Client: The target is a glutaredoxin domain-containing protein from an unclassified Shewanella, possibly just one domain of it. Where does my nanobody sit?

Target: MKQGLLLLLIGFCLYKAWQDFGPKPSLPPLYNEPYIAVYGRDSCGHTQRLLQGLKQQGIEPHYLNVDDMNIADSLRARMEKQNIETQRYNLPVVDVNASLTIRPTLASVQDSFLNQ

Starting nanobody: QVQLVESGGGLVQAGGSLRLSCAASGFTGEILYGAWYRQAPGKEREWVAAINTRTGKTRYADSVKGRFTISRDNAKNTVYLQMNSLKPEDTAVYYCNVYILISGTNLRSYWGQGTQVTVSA

Predicted structure:
Amino acid sequence: MKQGLLLLLIGFCLYKAWQDFGPKPSLPPLYNEPYIAVYGRDSCGHTQRLLQGLKQQGIEPHYLNVDDMNIADSLRARMEKQNIETQRYNLPVVDVNASLTIRPTLASVQDSFLNQ
Amino acid sequence: QVQLVESGGGLVQAGGSLRLSCAASGFTGEILYGAWYRQAPGKEREWVAAINTRTGKTRYADSVKGRFTISRDNAKNTVYLQMNSLKPEDTAVYYCNVYILISGTNLRSYWGQGTQVTVSA
């Protein structure tokens, strides 16, 4: 009983560690072409500053407004696949060619897009 | 006053080849990224290929992999698309898209006016 239960607990802990720290599944891209998608909302200053900075540079992102429940649910599902906390997170969340980042700088978004 | 001039389009029989060029001028910076898109009649514009002009790393749409090659000549500020084994479904207007770093941190995206490629059966 005790040895069998201990082995089960050890096995479960190893499974949880692999699940938490092991390789994450890749996300399917949102689009078939190279892209920048900005998840945010109209009332978020960080979101609007990033969008404006990209547009001033001639970069046209896909804006995904999370006040739409379908968009918010889709983002949460994608973040969960990447083991990113979904109960509380800052906006914008930016997806560059299936790579999610939380509140990135304009420069880092540009760099990620150009180097893909 | 950045200008993009696409060239190399035309009429070709299926199985043939064309080389498109996209020459950029009117700036003192550098091209960081180049891409080709195409738009067939009655269809939406679709991405074809992209290149990181600093590293030479390339990406292709599945429909053109193995047939098309994107390349660049940084000294000439030119991006190329070599199109081999052309098919009638490759018929489209081809557009060059480049990202140019003008004066340090001023990154701008530019589009050419397009060049027609027609592939006859």
């Amino acid at each position: 009983m005790k040895q069998g239960l201990l082995l089960l607990l050890i096995g479960f802990c190893l499974y949880k560690a692999w699940q938490d720290f092991g390789p994450k599944p890749s996300l399917p891209p949102l689009y078939n072409e190279p892209y920048i998608a900005v998840y945010g909302r109209d009332s978020c200053g960080h979101t609007q500053r990033l969008l404006q900075g990209l547009k001033q540079q001639g970069i046209e992102p896909h804006y995904l407004n999370v006040d739409d429940m379908n968009i918010a649910d889709s983002l949460r599902a994608r973040m969960e696949k990447q083991n990113i906390e979904t109960q509380r997170y800052n906006l914008p969340v930016v997806d560059v060619n299936a790579s999610l980042t939380i509140r990135p700088t304009l420069a880092s978004v540009q760099d990620s897009f150009l180097n893909q | 006053q950045v200008q993009l001039v696409e060239s190399g389009g035309g009429l070709v029989q299926a199985g043939g080849s064309l080389r498109l060029s996209c020459a950029a001028s009117g700036f003192t910076g550098e091209i960081l990224y180049g891409a080709w898109y195409r738009q067939a009649p009655g269809k939406e514009r679709e991405w074809v290929a992209a290149i990181n002009t600093r590293t030479g790393k390339t990406r292709y749409a599945d429909s053109v992999k193995g047939r098309f090659t994107i390349s660049r000549d940084n000294a000439k500020n030119t991006v190329y698309l070599q199109m081999n084994s052309l098919k009638p479904e490759d018929t489209a207007v081809y557009y060059c898209n480049v990202y140019i770093l003008i004066s340090g941190t001023n990154l701008r995206s530019y589009w050419g006016q397009g060049t027609q490629v027609t592939v006859s059966a």

Consultant: On a patch formed by the target's loop around Pro34, its Gln56 to Glu60 stretch, and its C-terminal end, including helical Phe113 and Leu114. Numbering is sequential along each chain, not an antibody scheme. Every structure and binding verdict here comes from computation, not measurement.

Client: What happens with p.Tyr33Ser and p.Arg59Glu in the nanobody?

Consultant: Predicted binding is much weaker than for the start, and the mutant cannot be placed reliably. Tyr33 in CDR1 rests against the target's Phe113 and Leu114, while Arg59 in CDR2 only grazes the target. Losing a ring from that hydrophobic patch plausibly hurts, but the charge reversal may contribute.

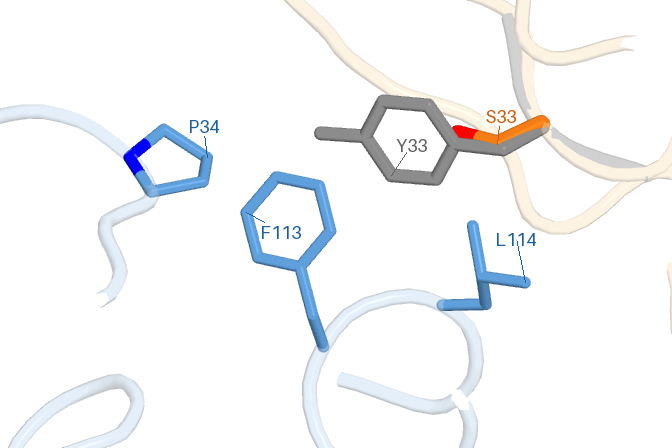
The p.Tyr33Ser mutant laid onto the earlier pose near Pro34, Phe113 and Leu114, with the old side chain gray, the new one orange and target residues blue. Here and below, any dashes link polar atoms that lie close in one sampled model; the description keeps to bonds found in a majority of the models.

Client: And p.Tyr33Leu, p.Ile102Leu, p.Asn106Asp and p.Ser109Ala?

Consultant: Predicted binding is essentially unchanged, so the start remains the running best. Leu33 keeps the target's Phe113 but loses Leu114. In CDR3, positions 102 and 106 make no lasting contact, and Ala109 retains serine's backbone hydrogen bond to the target's Gln57, which needs no hydroxyl.

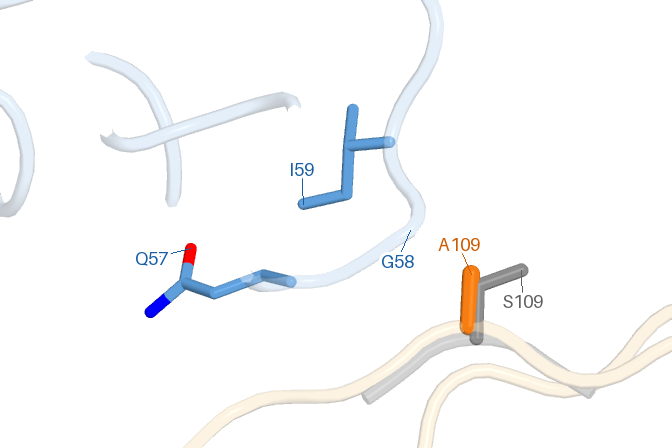
The p.Ser109Ala substitution beside target Gln57, Gly58 and Ile59.

Client: What about p.Tyr33Phe with p.Arg108Met?

Consultant: Predicted binding is stronger, making this the running best. Phe33 keeps the target's Phe113 and trades Leu114 for Pro34 and Gln116. Met108 in CDR3 still touches the target's Gln57 but loses arginine's hydrogen bond to the Gln56 backbone. The nanobody's Arg54 gains one to the Leu114 backbone. A ring without a hydroxyl may suit this nonpolar patch, though neither substitution is isolated.

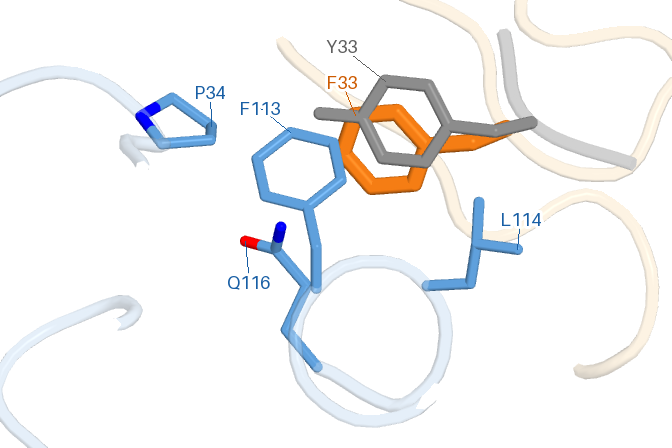
The p.Tyr33Phe substitution among target Pro34, Phe113, Leu114 and Gln116.

Client: On that design, p.Glu30Pro, p.Leu32Ala, p.Met108Arg and p.Ser109Ala?

Consultant: These give stronger predicted binding, and all carry forward. In CDR1, position 30 has no steady contact either way, and Ala32 touches the target's Leu114 as leucine does. Arg108 stays against the target's Gln57, and Ala109 keeps its backbone bond while shifting from Gly58 to Ile59. The nanobody's Tyr99 loses Leu114. Smaller side chains might allow a closer fit, but the contacts don't clearly explain the gain.

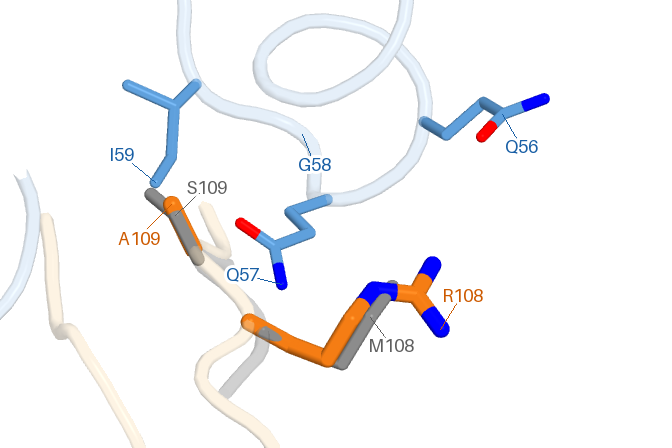
The p.Ser109Ala and p.Met108Arg substitutions along target Gln56 to Ile59.

Client: How does p.Ala109Leu fare alone?

Consultant: Predicted binding is much weaker than for the running best. Leucine keeps the backbone bond to the target's Gln57 and touches Gly58 as well as Ile59, so lost contacts aren't the explanation. I infer that there is little room where the backbones meet.

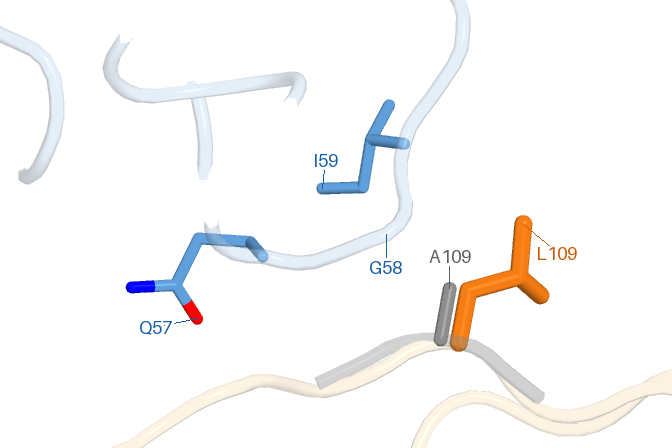
The p.Ala109Leu substitution beside target Gln57, Gly58 and Ile59.

Client: Take p.Phe33Val, p.Arg59Trp, p.Arg108Tyr and p.Ala109Ile.

Consultant: That mutant has much weaker predicted binding. Val33 keeps the target's Phe113 but loses Pro34. Trp59 touches Pro34 without arginine's hydrogen bond to the target's Asn32 backbone. Tyr108 still meets Gln57, but the backbone bonds to that target residue from positions 107 and 109 both vanish. The nanobody's Leu101 picks up Leu114. Crowding at 109 is one possible cause among several.

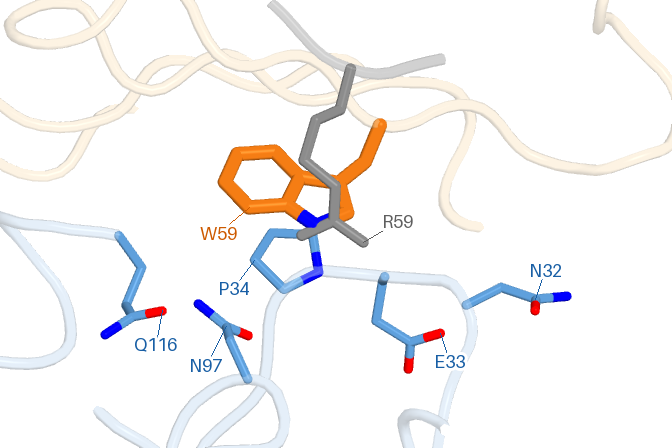
The p.Arg59Trp substitution near target Asn32, Glu33, Pro34, Asn97 and Gln116.

Client: And p.Ala32Leu with p.Arg59Val?

Consultant: Predicted binding comes out much weaker. Leu32 touches the target's Leu114 as alanine does, and the nanobody's Tyr99 regains that contact. Val59 stays against the target's Pro34, but its side chain cannot hydrogen-bond to the Asn32 backbone. Either that loss or the added bulk at 32 could be responsible.

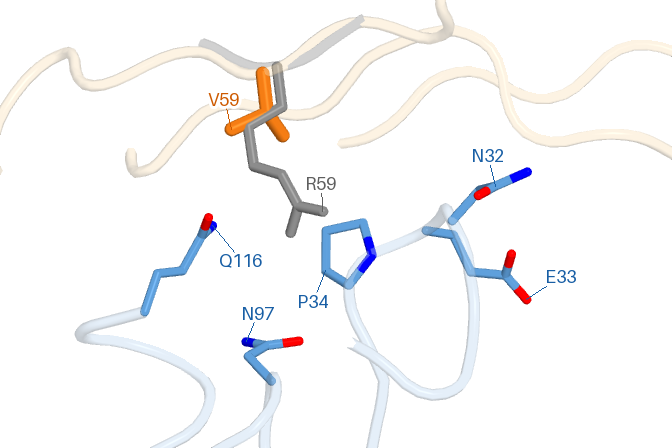
The p.Arg59Val substitution near target Asn32, Glu33, Pro34, Asn97 and Gln116.

Client: What does p.Asn52Trp do?

Consultant: It makes predicted binding much stronger and joins the running best. Asn52 in CDR2 offers a hydrogen bond to the target's Leu114 backbone. Tryptophan instead lies against Pro34, Leu114 and Gln116 and bonds to the Phe113 backbone. Its broad indole ring apparently bridges the target's loop and C-terminal end while still supplying a hydrogen-bond donor.

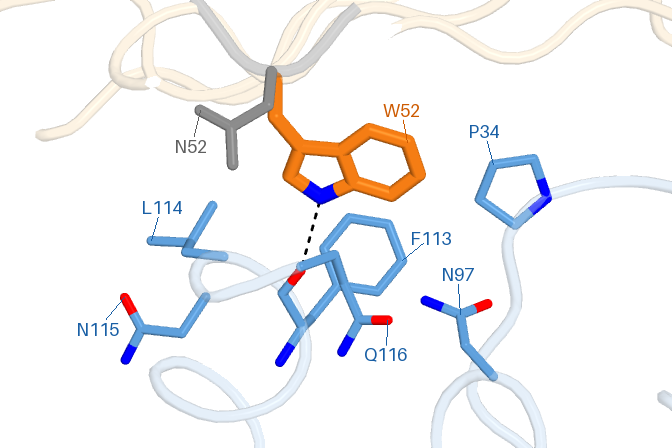
The p.Asn52Trp substitution among target Pro34, Phe113, Leu114 and Gln116.

Client: And p.Tyr99Asp on that design?

Consultant: Predicted binding is much weaker, with no dependable docked position. Tyr99 in CDR3 covers the target's Ile59 and Phe113. Aspartate removes the ring and would put a charge against hydrophobic side chains, which is probably costly.

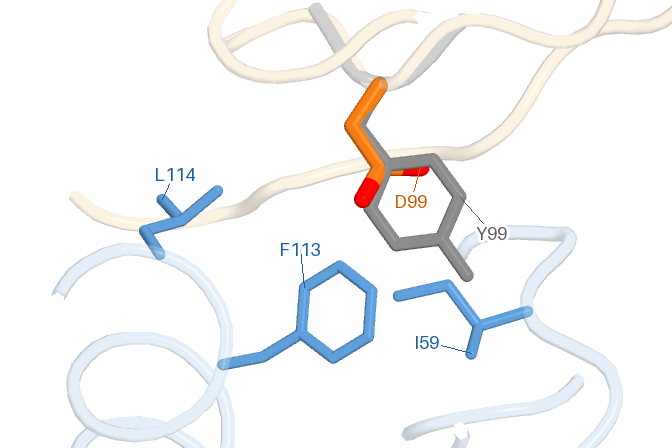
The p.Tyr99Asp mutant laid onto the earlier pose near target Ile59, Phe113 and Leu114.

Client: How about p.Ala109Met?

Consultant: It has weaker predicted binding than the running best. Methionine keeps alanine's contacts with the target's Gln57, Gly58 and Ile59. However, the nanobody's Leu107 loses its backbone bond to Gln57, and framework Arg45 loses a salt bridge to the target's Glu60. Even a flexible side chain of this size seems to disturb the surrounding fit.

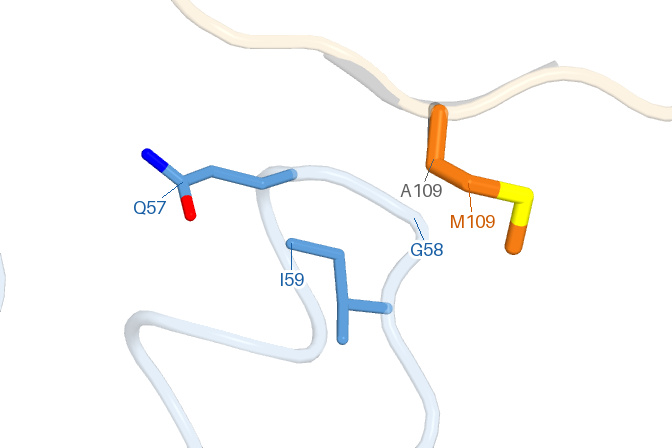
The p.Ala109Met substitution beside target Gln57, Gly58 and Ile59.

Client: What of p.Trp52Leu with p.Leu101Val?

Consultant: The pair leaves predicted binding much weaker. Leu52 retains only the target's Gln116, and Arg45's salt bridge goes. The target's Ile59 now meets the nanobody's Leu107 instead of Ala109. Position 101 in CDR3 has no steady contact before or after, so losing the indole is the likelier cause.

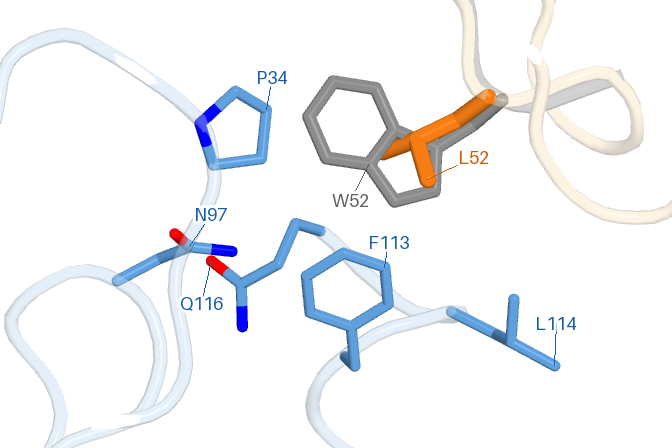
The p.Trp52Leu substitution near target Pro34, Phe113, Leu114 and Gln116.

Client: And p.Tyr99Phe?

Consultant: Predicted binding stays about level, and the running best keeps tyrosine. Phenylalanine covers the same target residues, Ile59 and Phe113. Taken with the aspartate mutant, this suggests that the ring matters and the hydroxyl is dispensable.

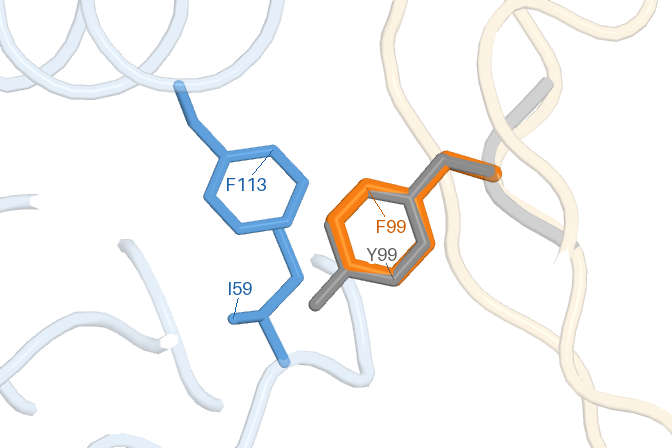
The p.Tyr99Phe substitution beside target Ile59 and Phe113.

Client: What happens with p.Trp52Ile?

Consultant: Predicted binding becomes much weaker. Isoleucine only brushes the target's Phe113, Leu114 and Gln116, losing Pro34 and the hydrogen bond. As this substitution stands alone, it indicates that hydrophobicity is not enough here; tryptophan's reach and donor group probably count.

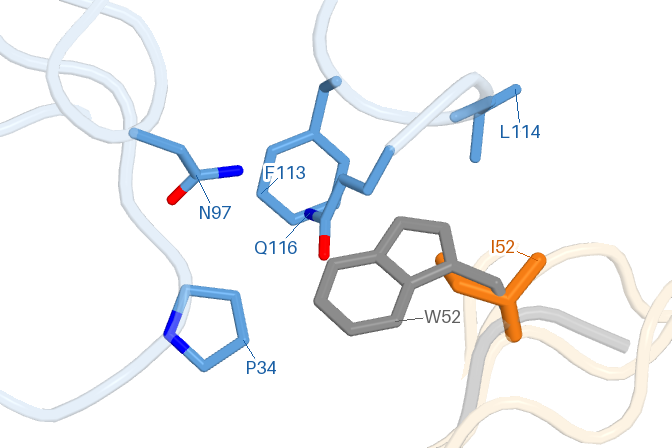
The p.Trp52Ile substitution near target Pro34, Phe113, Leu114 and Gln116.

Client: Consider p.Ala32Gly, p.Trp52Asn, p.Asn106Asp and p.Arg108Gln.

Consultant: Together they give much weaker predicted binding. Asn52 bonds to the target's Leu114 backbone again but lacks the ring's packing, and Gly32, without a methyl, scarcely reaches Leu114. Positions 106 and 108 relate to the target's Gln57 as before. The nanobody's Phe33 and Arg59 gain contacts with Gln116, apparently too little to compensate. Given the earlier asparagine comparison, position 52 is the main suspect.

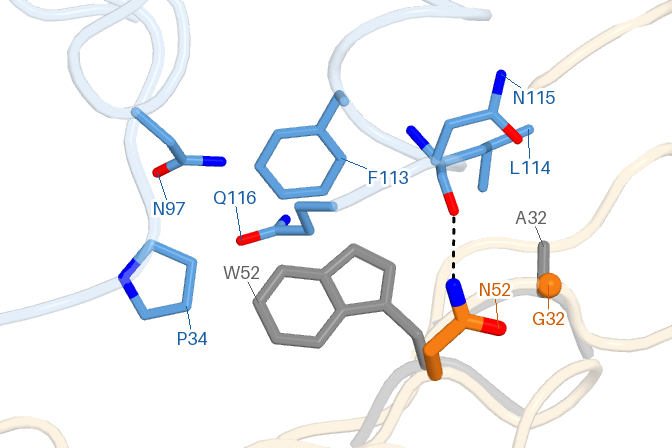
The p.Trp52Asn and p.Ala32Gly substitutions near target Pro34 and Phe113 to Gln116.

Client: And p.Ala32Gly, p.Phe33Ile, p.Trp52Asn and p.Ile102Phe?

Consultant: Here too, predicted binding is much weaker. Gly32 and Asn52 give up the same packing, Ile33 swaps the target's Pro34 for Leu114, and Phe102 makes no lasting contact. CDR3 seems to shift: Thr105 and Leu107 gain backbone bonds to the target's Gln110, while Leu107's bond to Gln57 and Arg45's salt bridge disappear. Losing both rings beside Pro34 plausibly outweighs the new bonds.

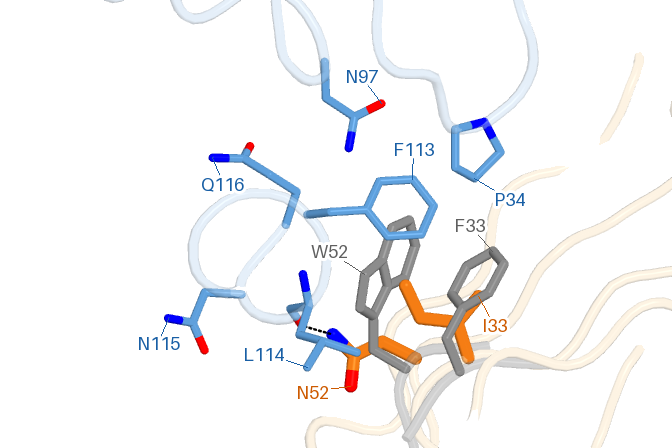
The p.Trp52Asn and p.Phe33Ile substitutions near target Pro34 and Phe113 to Gln116.

Client: What about p.Ala50Ile with p.Leu107Ser?

Consultant: Much weaker predicted binding results. Position 50 in CDR2 touches the target's Pro34 either way. Leu107 in CDR3 lies against the target's Gln110 and Leu114 and bonds to Gln57, whereas serine merely skims Gln57. The nanobody's Phe33 and Tyr99 move toward Leu114, losing Pro34 and Phe113 respectively, and the salt bridge breaks. Leucine may anchor the loop, though crowding by Ile50 could also contribute.

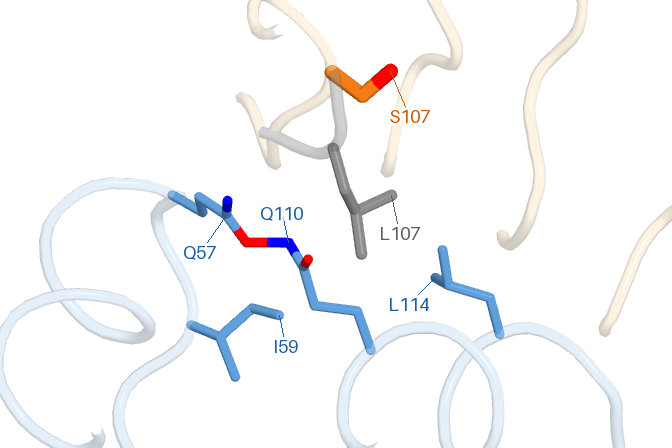
The p.Leu107Ser substitution near target Gln57, Ile59, Gln110 and Leu114.

Client: And p.Ala32Ile, p.Phe33Leu, p.Trp52Met and p.Asn106Ala?

Consultant: Predicted binding ends up much weaker. Ile32 and Leu33 preserve their positions' contacts, and position 106 remains marginal. Met52 holds only the target's Gln116, losing Pro34, Leu114 and the bond to Phe113. That fits the other tryptophan replacements, although this mutant doesn't isolate the cause.

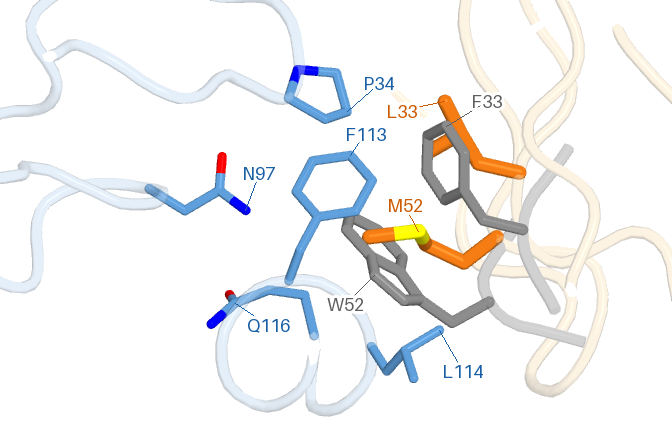
The p.Trp52Met and p.Phe33Leu substitutions near target Pro34, Phe113, Leu114 and Gln116.

Client: Which design is best overall?

Consultant: The one carrying p.Glu30Pro, p.Leu32Ala, p.Tyr33Phe, p.Asn52Trp and p.Ser109Ala, with position 108 back at arginine. Its predicted binding is much stronger than the start's, and its interface is confidently modelled.

Final nanobody: QVQLVESGGGLVQAGGSLRLSCAASGFTGPIAFGAWYRQAPGKEREWVAAIWTRTGKTRYADSVKGRFTISRDNAKNTVYLQMNSLKPEDTAVYYCNVYILISGTNLRAYWGQGTQVTVSA

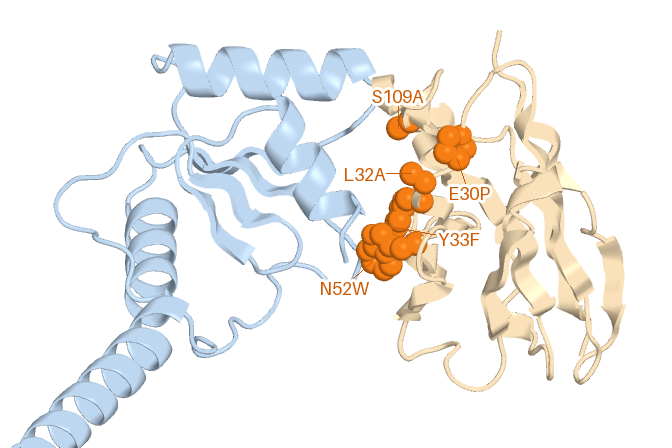
The whole final complex, with the target pale blue, the nanobody pale orange and side chains differing from the start as orange spheres.

Client: So what does this target want from a binder?

Consultant: The predictions favor rings over the target's hydrophobic Pro34, Ile59, Phe113 and Leu114. The clearest preferences in the nanobody are tryptophan at 52, which both packs and hydrogen-bonds, and tyrosine or phenylalanine at 99. Position 109 should stay small, pairing its backbone with the target's Gln57. Phe33, Ala32, Arg59 and Leu107 are worth keeping, though that evidence comes from combined substitutions. Framework Trp47 against the target's Pro34 loop and Arg45 against Glu60 complete the modelled interface. The predictions argue against aliphatic side chains or asparagine at 52, aspartate at 99 and bulk at 109, even when the local contacts appear intact.